The target is a protein containing the mobile domain of a PEP-utilising enzyme, and its binding site is a patch of helices and neighboring loops.

Target sequence: MNILKGIAASPGVAEGMVRLVSGAQDVHSFSNGDVLVADVTEPSMVIMMNKAVAIITDRGGITTHAAIVSRELGIPCVVGTKTATKDLKDGMRVRVDGGKGEVTIL

The starting design is an 86-residue, three-helix minibinder: SMTLEEYEYKVRDIKAVFKELAEEHPDFPDDFEDLYQAVAEFFEFFYKHRDNPDREGLRKLYRKIIRKAKELLKKIDEFEKRKANQ

Co-folded model of the target and the binder:
């Protein structure tokens, strides 16, 4: 059973389906309520970020764009997990605890 | 660091995606173009300052993008709700 740890970037708790995102083109497969998982976030992902219930990244700290966006949107965010894009797969359900910096695979 | 070629491909690919989104939402084509332009402005600024990043400038552009996207998605949601209720 698996908990991924990272940096608490934006507080809150949310659950949703993992969607791995590598670029703007992934918008067509991203649903409202998905959990956005990326190596890093970038502005081309803005439609998906606005649909997401939470954001998880491999890289970054509390001053990164993912942390800024998640606080603006009011959704939980865990950054700096190092391995989220490798450990998580599309279709997994996760609980994201942005206050603890933890991601629980459900 | 990003090369000029990598920057050009990225912006082109992003433009294509936003054009597809505009086609899927024919009542909002100017809104999607405006959002794309804001995203393109971010990447142009990022590329121009790639060797000496201007974090405050990038943050302002990013916040502009987030707000435009939020407003557009709200408009689309409200439009779809009215259509469903007619």
């Amino acid at each position: 059973m698996n908990i991924l740890k990272g940096i608490a970037a934006s507080p809150g708790v949310a659950e949703g389906m993992v969607r791995l995102v590598s670029g703007a083109q992934d918008v067509h497969s991203f649903s409202n309520g998905d959990v956005l998982v990326a190596d890093v976030t970038e502005p081309s992902m803005v439609i998906m970020m606005n649909k997401a219930v939470a954001i998880i990244t491999d890289r970054g700290g509390i001053t990164t764009h993912a942390a800024i966006v998640s606080r603006e949107l009011g959704i939980p965010c865990v950054v700096g997990t190092k391995t989220a894009t490798k450990d998580l797969k599309d279709g997994m359900r996760v609980r994201v605890d942005g206050g603890k910096g933890e991601v629980t695979i459900l | 660091s990003m090369t000029l070629e990598e920057y050009e491909y990225k912006v082109r690919d992003i433009k294509a995606v936003f054009k597809e989104l505009a086609e899927e939402h024919p009542d909002f084509p100017d809104d999607f173009e405006d959002l794309y332009q804001a995203v393109a402005e971010f990447f142009e600024f990022f590329y121009k300052h790639r060797d000496n990043p201007d974090r405050e400038g990038l943050r302002k552009l990013y916040r502009k993008i987030i707000r435009k996207a939020k407003e557009l998605l709200k408009k689309i949601d409200e439009f779809e709700k009215r259509k469903a209720n007619q």

On the target, the Glu42–Pro43–Ser44 loop leads into hydrophobic Val46 and Ile47, with further helical surfaces around His28 and from His65 to Leu73. Every complex here is modeled, and every outcome is predicted rather than measured. Mutations always refer to the binder, and each variant is built on and compared with the incumbent, the best design so far.

What's the binding verdict on p.Phe18Trp with p.Arg59Lys? Result: unfavorable, with weaker predicted binding. On helix 1, the larger tryptophan reaches target Val46 and Ile47, but on helix 3, lysine gives up arginine's contact with target Ile68. Binder Leu35, Val39 and Phe42 also lose contacts, suggesting that helix 2 is unsettled. The start remains the incumbent.

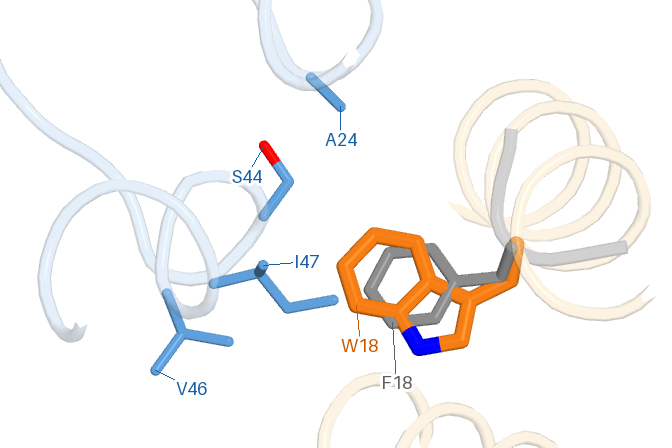
p.Phe18Trp near target Ser44, Val46 and Ile47, with the old side chain gray, the new one orange and target residues blue. In every panel, a dashed line is a polar contact in that particular model; a bond that most other predictions lack is treated as absent in the text.

Are p.Ile14Leu, p.Val17Thr and p.Phe43Asp together a gain or a loss? Result: a large predicted loss. The original side chains rest against target Ser44, Ala24/Gln25 and Glu42/Pro43, respectively. The variant cannot be placed reliably, though repulsion between the new aspartate and target Glu42 is a plausible contributor.

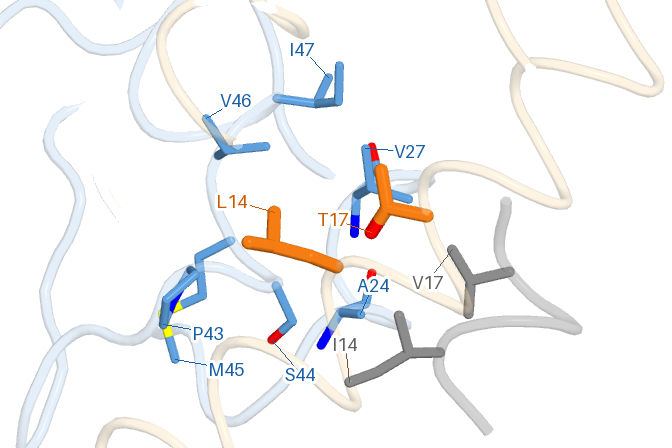
p.Val17Thr and p.Ile14Leu overlaid on the incumbent's pose, near target Ala24, Val27 and Ser44.

What do p.Phe43Lys and p.Ile66Ser mean for target engagement? Result: far weaker predicted engagement. Hydrophobic groups that cover target Pro43 and Val69 become charged or small and polar. That probably costs packing, but no dependable pose shows which mutation matters more.

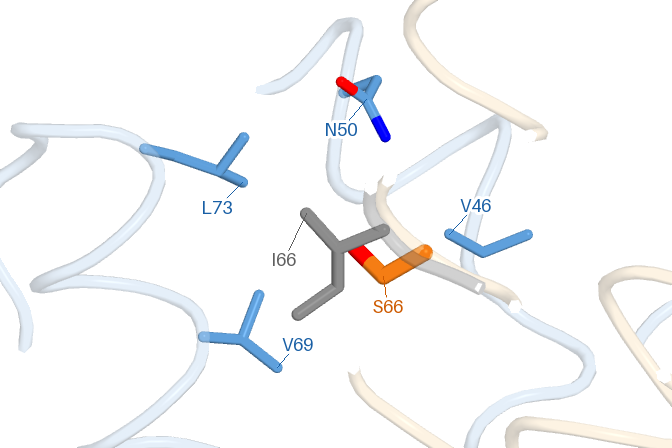
p.Ile66Ser overlaid on the incumbent's pose, near target Val46, Asn50, Val69 and Leu73.

Tighter or looser after p.Leu58Tyr, p.Ile65Met and p.Arg67Leu? Result: far looser, by prediction. Of these helix 3 residues, only Ile65 sits firmly on the target, at Pro43 and Val46. A longer methionine may fit poorly there, although the variant's placement is too uncertain to tell.

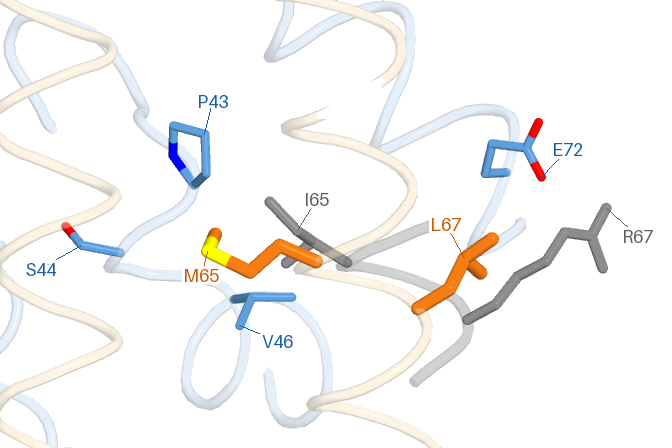
p.Ile65Met and p.Arg67Leu overlaid on the incumbent's pose, near target Pro43, Val46 and Glu72.

Would p.Phe42Ile, p.Phe43Tyr and p.Lys70His raise or lower binding? Result: they are expected to lower it sharply. The incumbent's two phenylalanines share target Pro43, while its Lys70 only grazes target Asn50 and Glu72. Without a trustworthy new pose, the contacts cannot single out a cause.

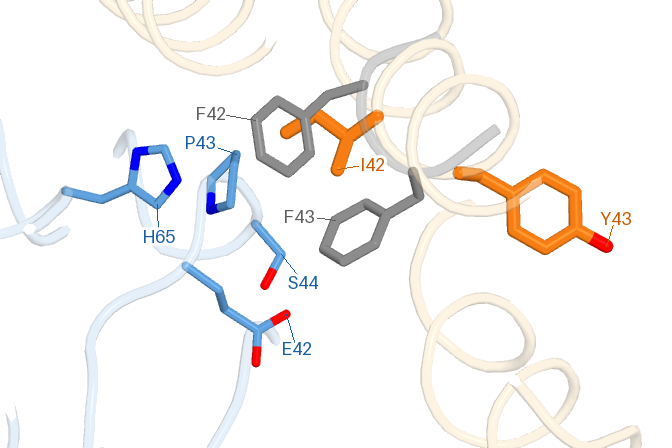
p.Phe43Tyr and p.Phe42Ile overlaid on the incumbent's pose, near target Glu42, Pro43 and His65.

What's the verdict on p.Ala16Lys with p.Phe43Tyr? Result: favorable, with stronger predicted binding, and both carry forward. Tyrosine keeps a ring against target Pro43 and adds a hydroxyl that can hydrogen bond with target Glu42. Binder position 16 makes no lasting contact before or after, so this new bond is the likelier explanation. The previous variant's loss therefore seems to involve its other mutations.

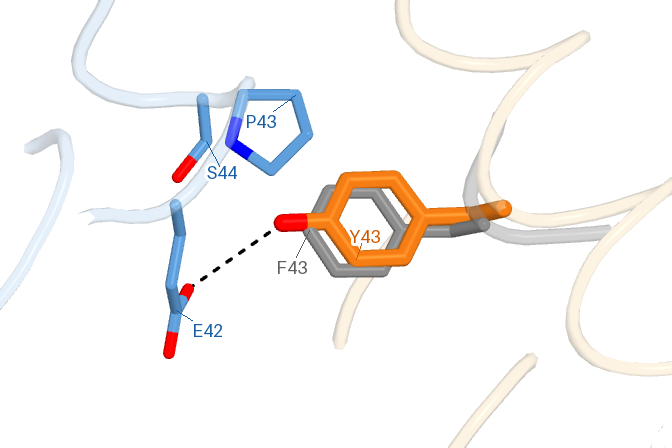
p.Phe43Tyr beside target Glu42, Pro43 and Ser44.

Is p.Phe42Thr with p.Arg63Ile a gain or a loss? Result: a predicted gain, giving a new incumbent. Threonine still meets target Pro43, and isoleucine lies against target Glu72, which arginine only brushes in the preceding incumbent. Binder Tyr43 gains hydrogen bonds to target Ser44, and binder Val39 reaches target Pro43, although binder Tyr62 leaves target Met49 and Val69. The smaller threonine may let helix 2 settle against the loop.

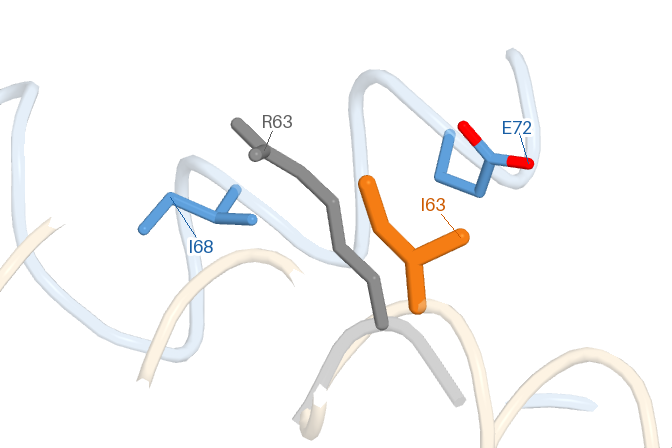
p.Arg63Ile beside target Ile68 and Glu72.

How should p.Glu20Tyr, p.Leu35Met and p.Phe46Val affect engagement? Result: it is predicted to weaken, so the incumbent stays. Tyrosine leans on target His28, but the hydrogen bonds to that histidine from binder Glu20 and Glu24 disappear. Binder positions 35 and 73 also lose target Ile47, while position 46 stays out of contact. Either the polar or the hydrophobic losses could be responsible.

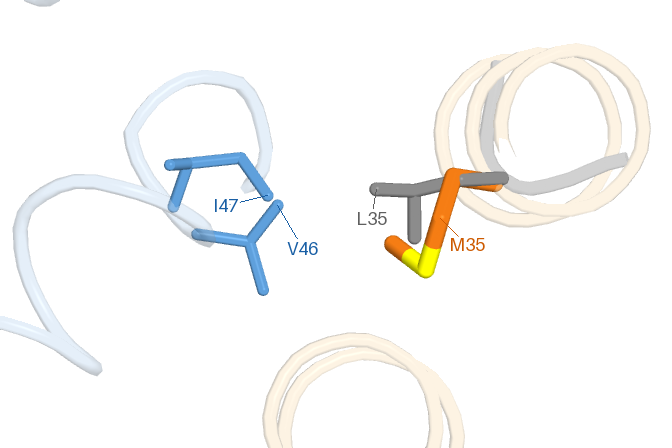
p.Leu35Met beside target Val46 and Ile47.

Tighter or looser after p.Phe32Ser and p.Ala69Gln? Result: much looser in the model, with no reliable placement. Binder Ala69 sits against target Val46, where glutamine may lack room. Binder Phe32 only skims target Ile47, but its ring could support the binder's own fold.

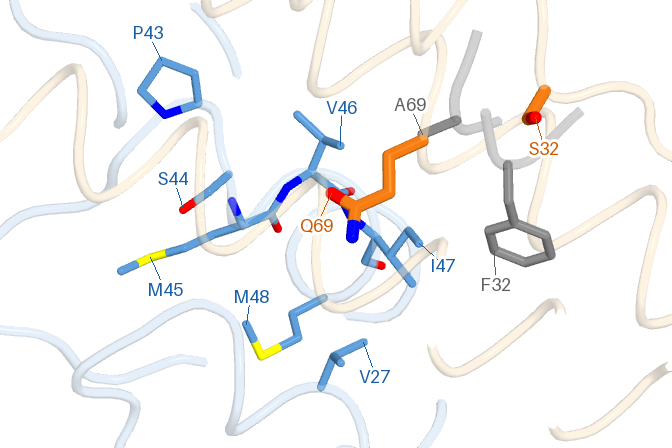
p.Ala69Gln and p.Phe32Ser overlaid on the incumbent's pose, near target Val46 and Ile47.

Relative to the incumbent, would p.Leu21Lys and p.Val39Leu raise or lower binding? Result: predicted binding falls steeply. Binder Leu21 normally covers target Val27 and His28, and binder Val39 meets target Pro43 and Ser44. Burying a charge or crowding the loop could each hurt, but the new pose is unresolved.

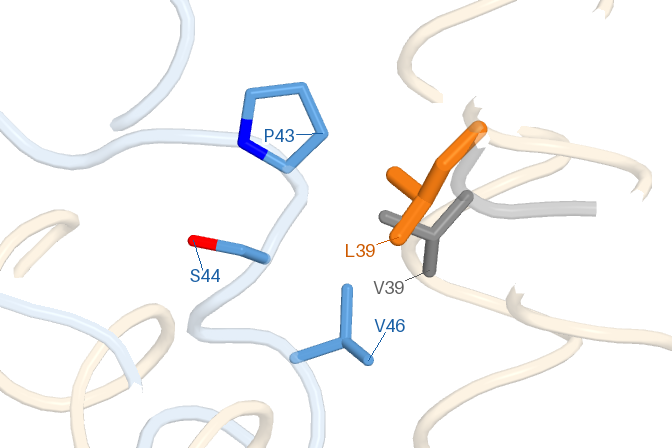
p.Val39Leu overlaid on the incumbent's pose, near target Pro43, Ser44 and Val46.

What's the verdict on p.Lys10His with p.Arg55Tyr? Result: unfavorable, with weaker computed binding. Lysine's salt bridge to target Glu42 becomes a hydrogen bond from a mostly neutral histidine, probably sacrificing charge attraction. Binder position 55 also loses its faint touch on target Thr63.

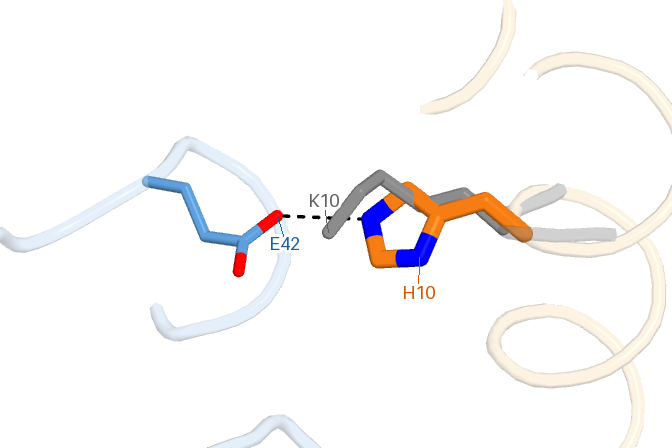
p.Lys10His beside target Glu42.

Do p.Ile14Ala, p.Phe46Met and p.Ile65Val add up to a gain or a loss? Result: a predicted gain, and all three join the incumbent. Flexible methionine reaches target Pro43, where phenylalanine has no stable contact. Binder position 65 shifts from target Pro43 to Val46, alanine eases away from target Ser44, and binder Leu35 leaves target Val46. Less bulk may improve the fit around the loop, though no mutation is tested alone.

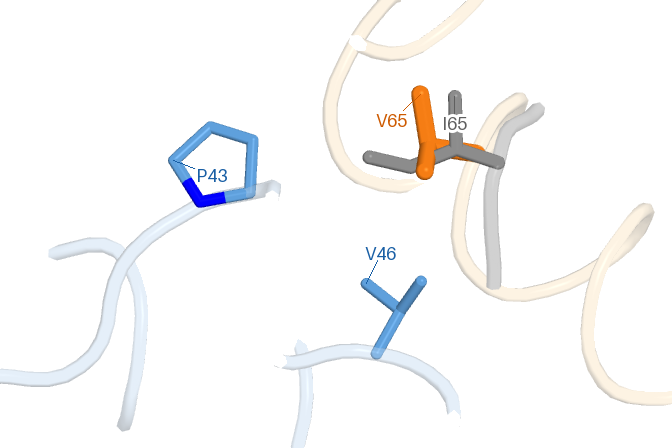
p.Ile65Val beside target Pro43 and Val46.

What follows for engagement from p.Ala38Glu, p.Tyr43Asp and p.Tyr62Gln? Result: it is predicted to be far weaker, with no credible pose. The variant removes the tyrosine that bonds to target Glu42 and Ser44, and the one lying against target His65 and Ile68. Its added negative charge may also repel target Glu42, although binder Ala38 has no settled contact to lose.

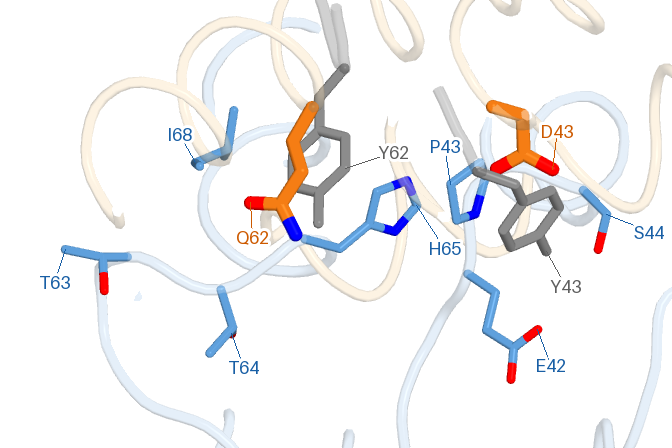
p.Tyr43Asp and p.Tyr62Gln overlaid on the incumbent's pose, near target Glu42, Ser44, His65 and Ile68.

Tighter or looser after p.Leu35Val and p.Lys70Arg? Result: neither, really, by prediction, so the incumbent stays. The shorter valine loses target Ile47, while arginine hydrogen bonds to the backbone of target Glu72. Binder Phe18 picks up target Ile47 and binder Met46 releases target Pro43, so gains and losses may cancel.

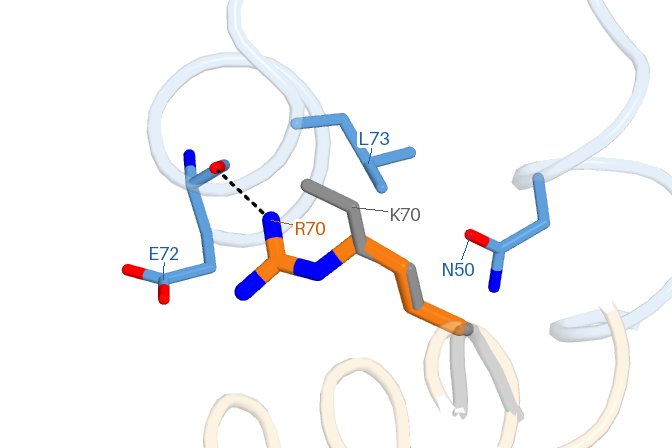
p.Lys70Arg beside target Asn50, Glu72 and Leu73.

Would p.Glu20Ser and p.Arg67Lys raise or lower binding? Result: little change is expected, and neither is kept. Serine preserves the hydrogen bond to target His28, and lysine preserves the salt bridge to target Glu72. Retaining that chemistry seems sufficient, even though binder Met46 slips off target Pro43.

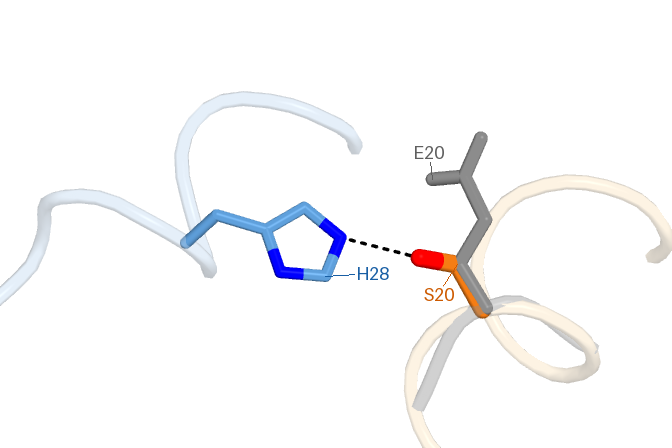
p.Glu20Ser beside target His28.

What's the verdict on p.Ala14Val, p.Val65Leu and p.Leu73Tyr? Result: very unfavorable, with much weaker predicted binding. All three add bulk, facing target Ser44, Val46 and Ile47/Asn50, respectively. Crowding is a reasonable guess, but there is no convincing pose to confirm it.

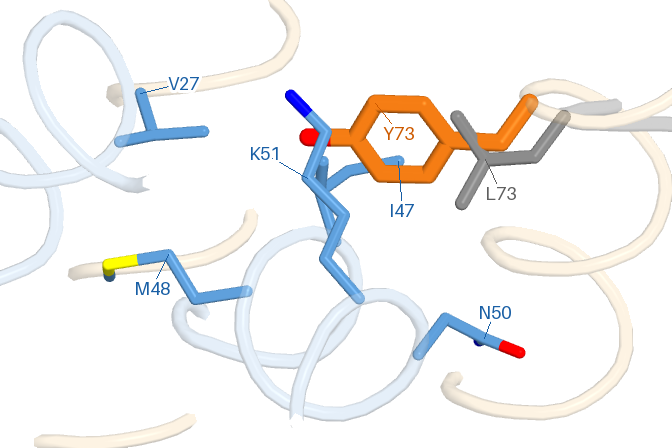
p.Leu73Tyr overlaid on the incumbent's pose, near target Ile47, Asn50 and Lys51.

Is p.Glu33Asp with p.Asn52Glu a gain or a loss? Result: a predicted wash, and neither carries forward. These positions, on helix 2 and in a binder loop, make no persistent target contact before or after, which probably explains the indifference.

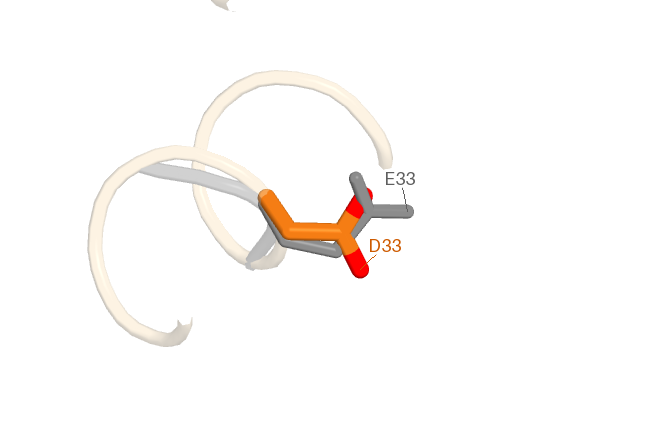
p.Glu33Asp, with no target residue close enough to draw.

The best design overall combines p.Ile14Ala, p.Ala16Lys, p.Phe42Thr, p.Phe43Tyr, p.Phe46Met, p.Arg63Ile and p.Ile65Val. It is predicted to bind far better than the start, through a confidently modeled interface.

Final sequence: SMTLEEYEYKVRDAKKVFKELAEEHPDFPDDFEDLYQAVAETYEFMYKHRDNPDREGLRKLYIKVIRKAKELLKKIDEFEKRKANQ

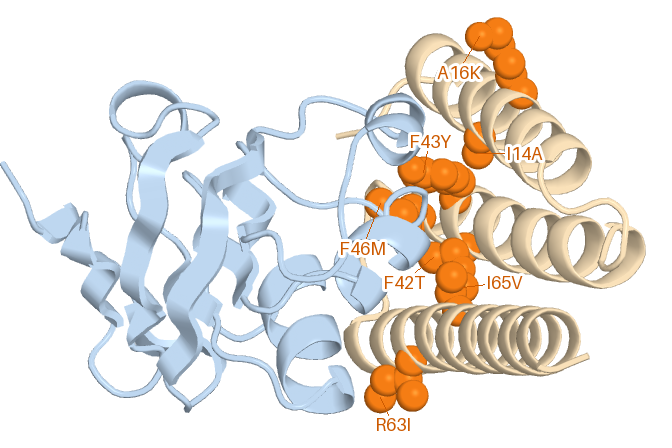
The final complex, with the target pale blue, the binder pale orange and side chains that differ from the start as orange spheres.

The predictions favor a close fit around the target's Glu42–Pro43–Ser44 loop. The binder supplies Tyr43 for packing and hydrogen bonds, positively charged Lys10 for a salt bridge, and compact Val39 and Thr42 alongside flexible Met46. Small side chains also suit binder positions 14, 65 and 69, the latter two facing target Val46.

Beyond the loop, the models favor hydrophobic packing from binder Leu21, Leu35, Tyr62, Ile63, Ile66 and Leu73. The best models also retain hydrogen bonds from binder positions 20 and 24 to target His28, and a positive charge at binder position 67 for target Glu72.

Because mutations come in groups, the warnings are inferences. The predictions argue against a charge at binder positions 21 or 43, polar replacements for the packing side chains at 62 and 66, and extra bulk at 39, 69 and 73.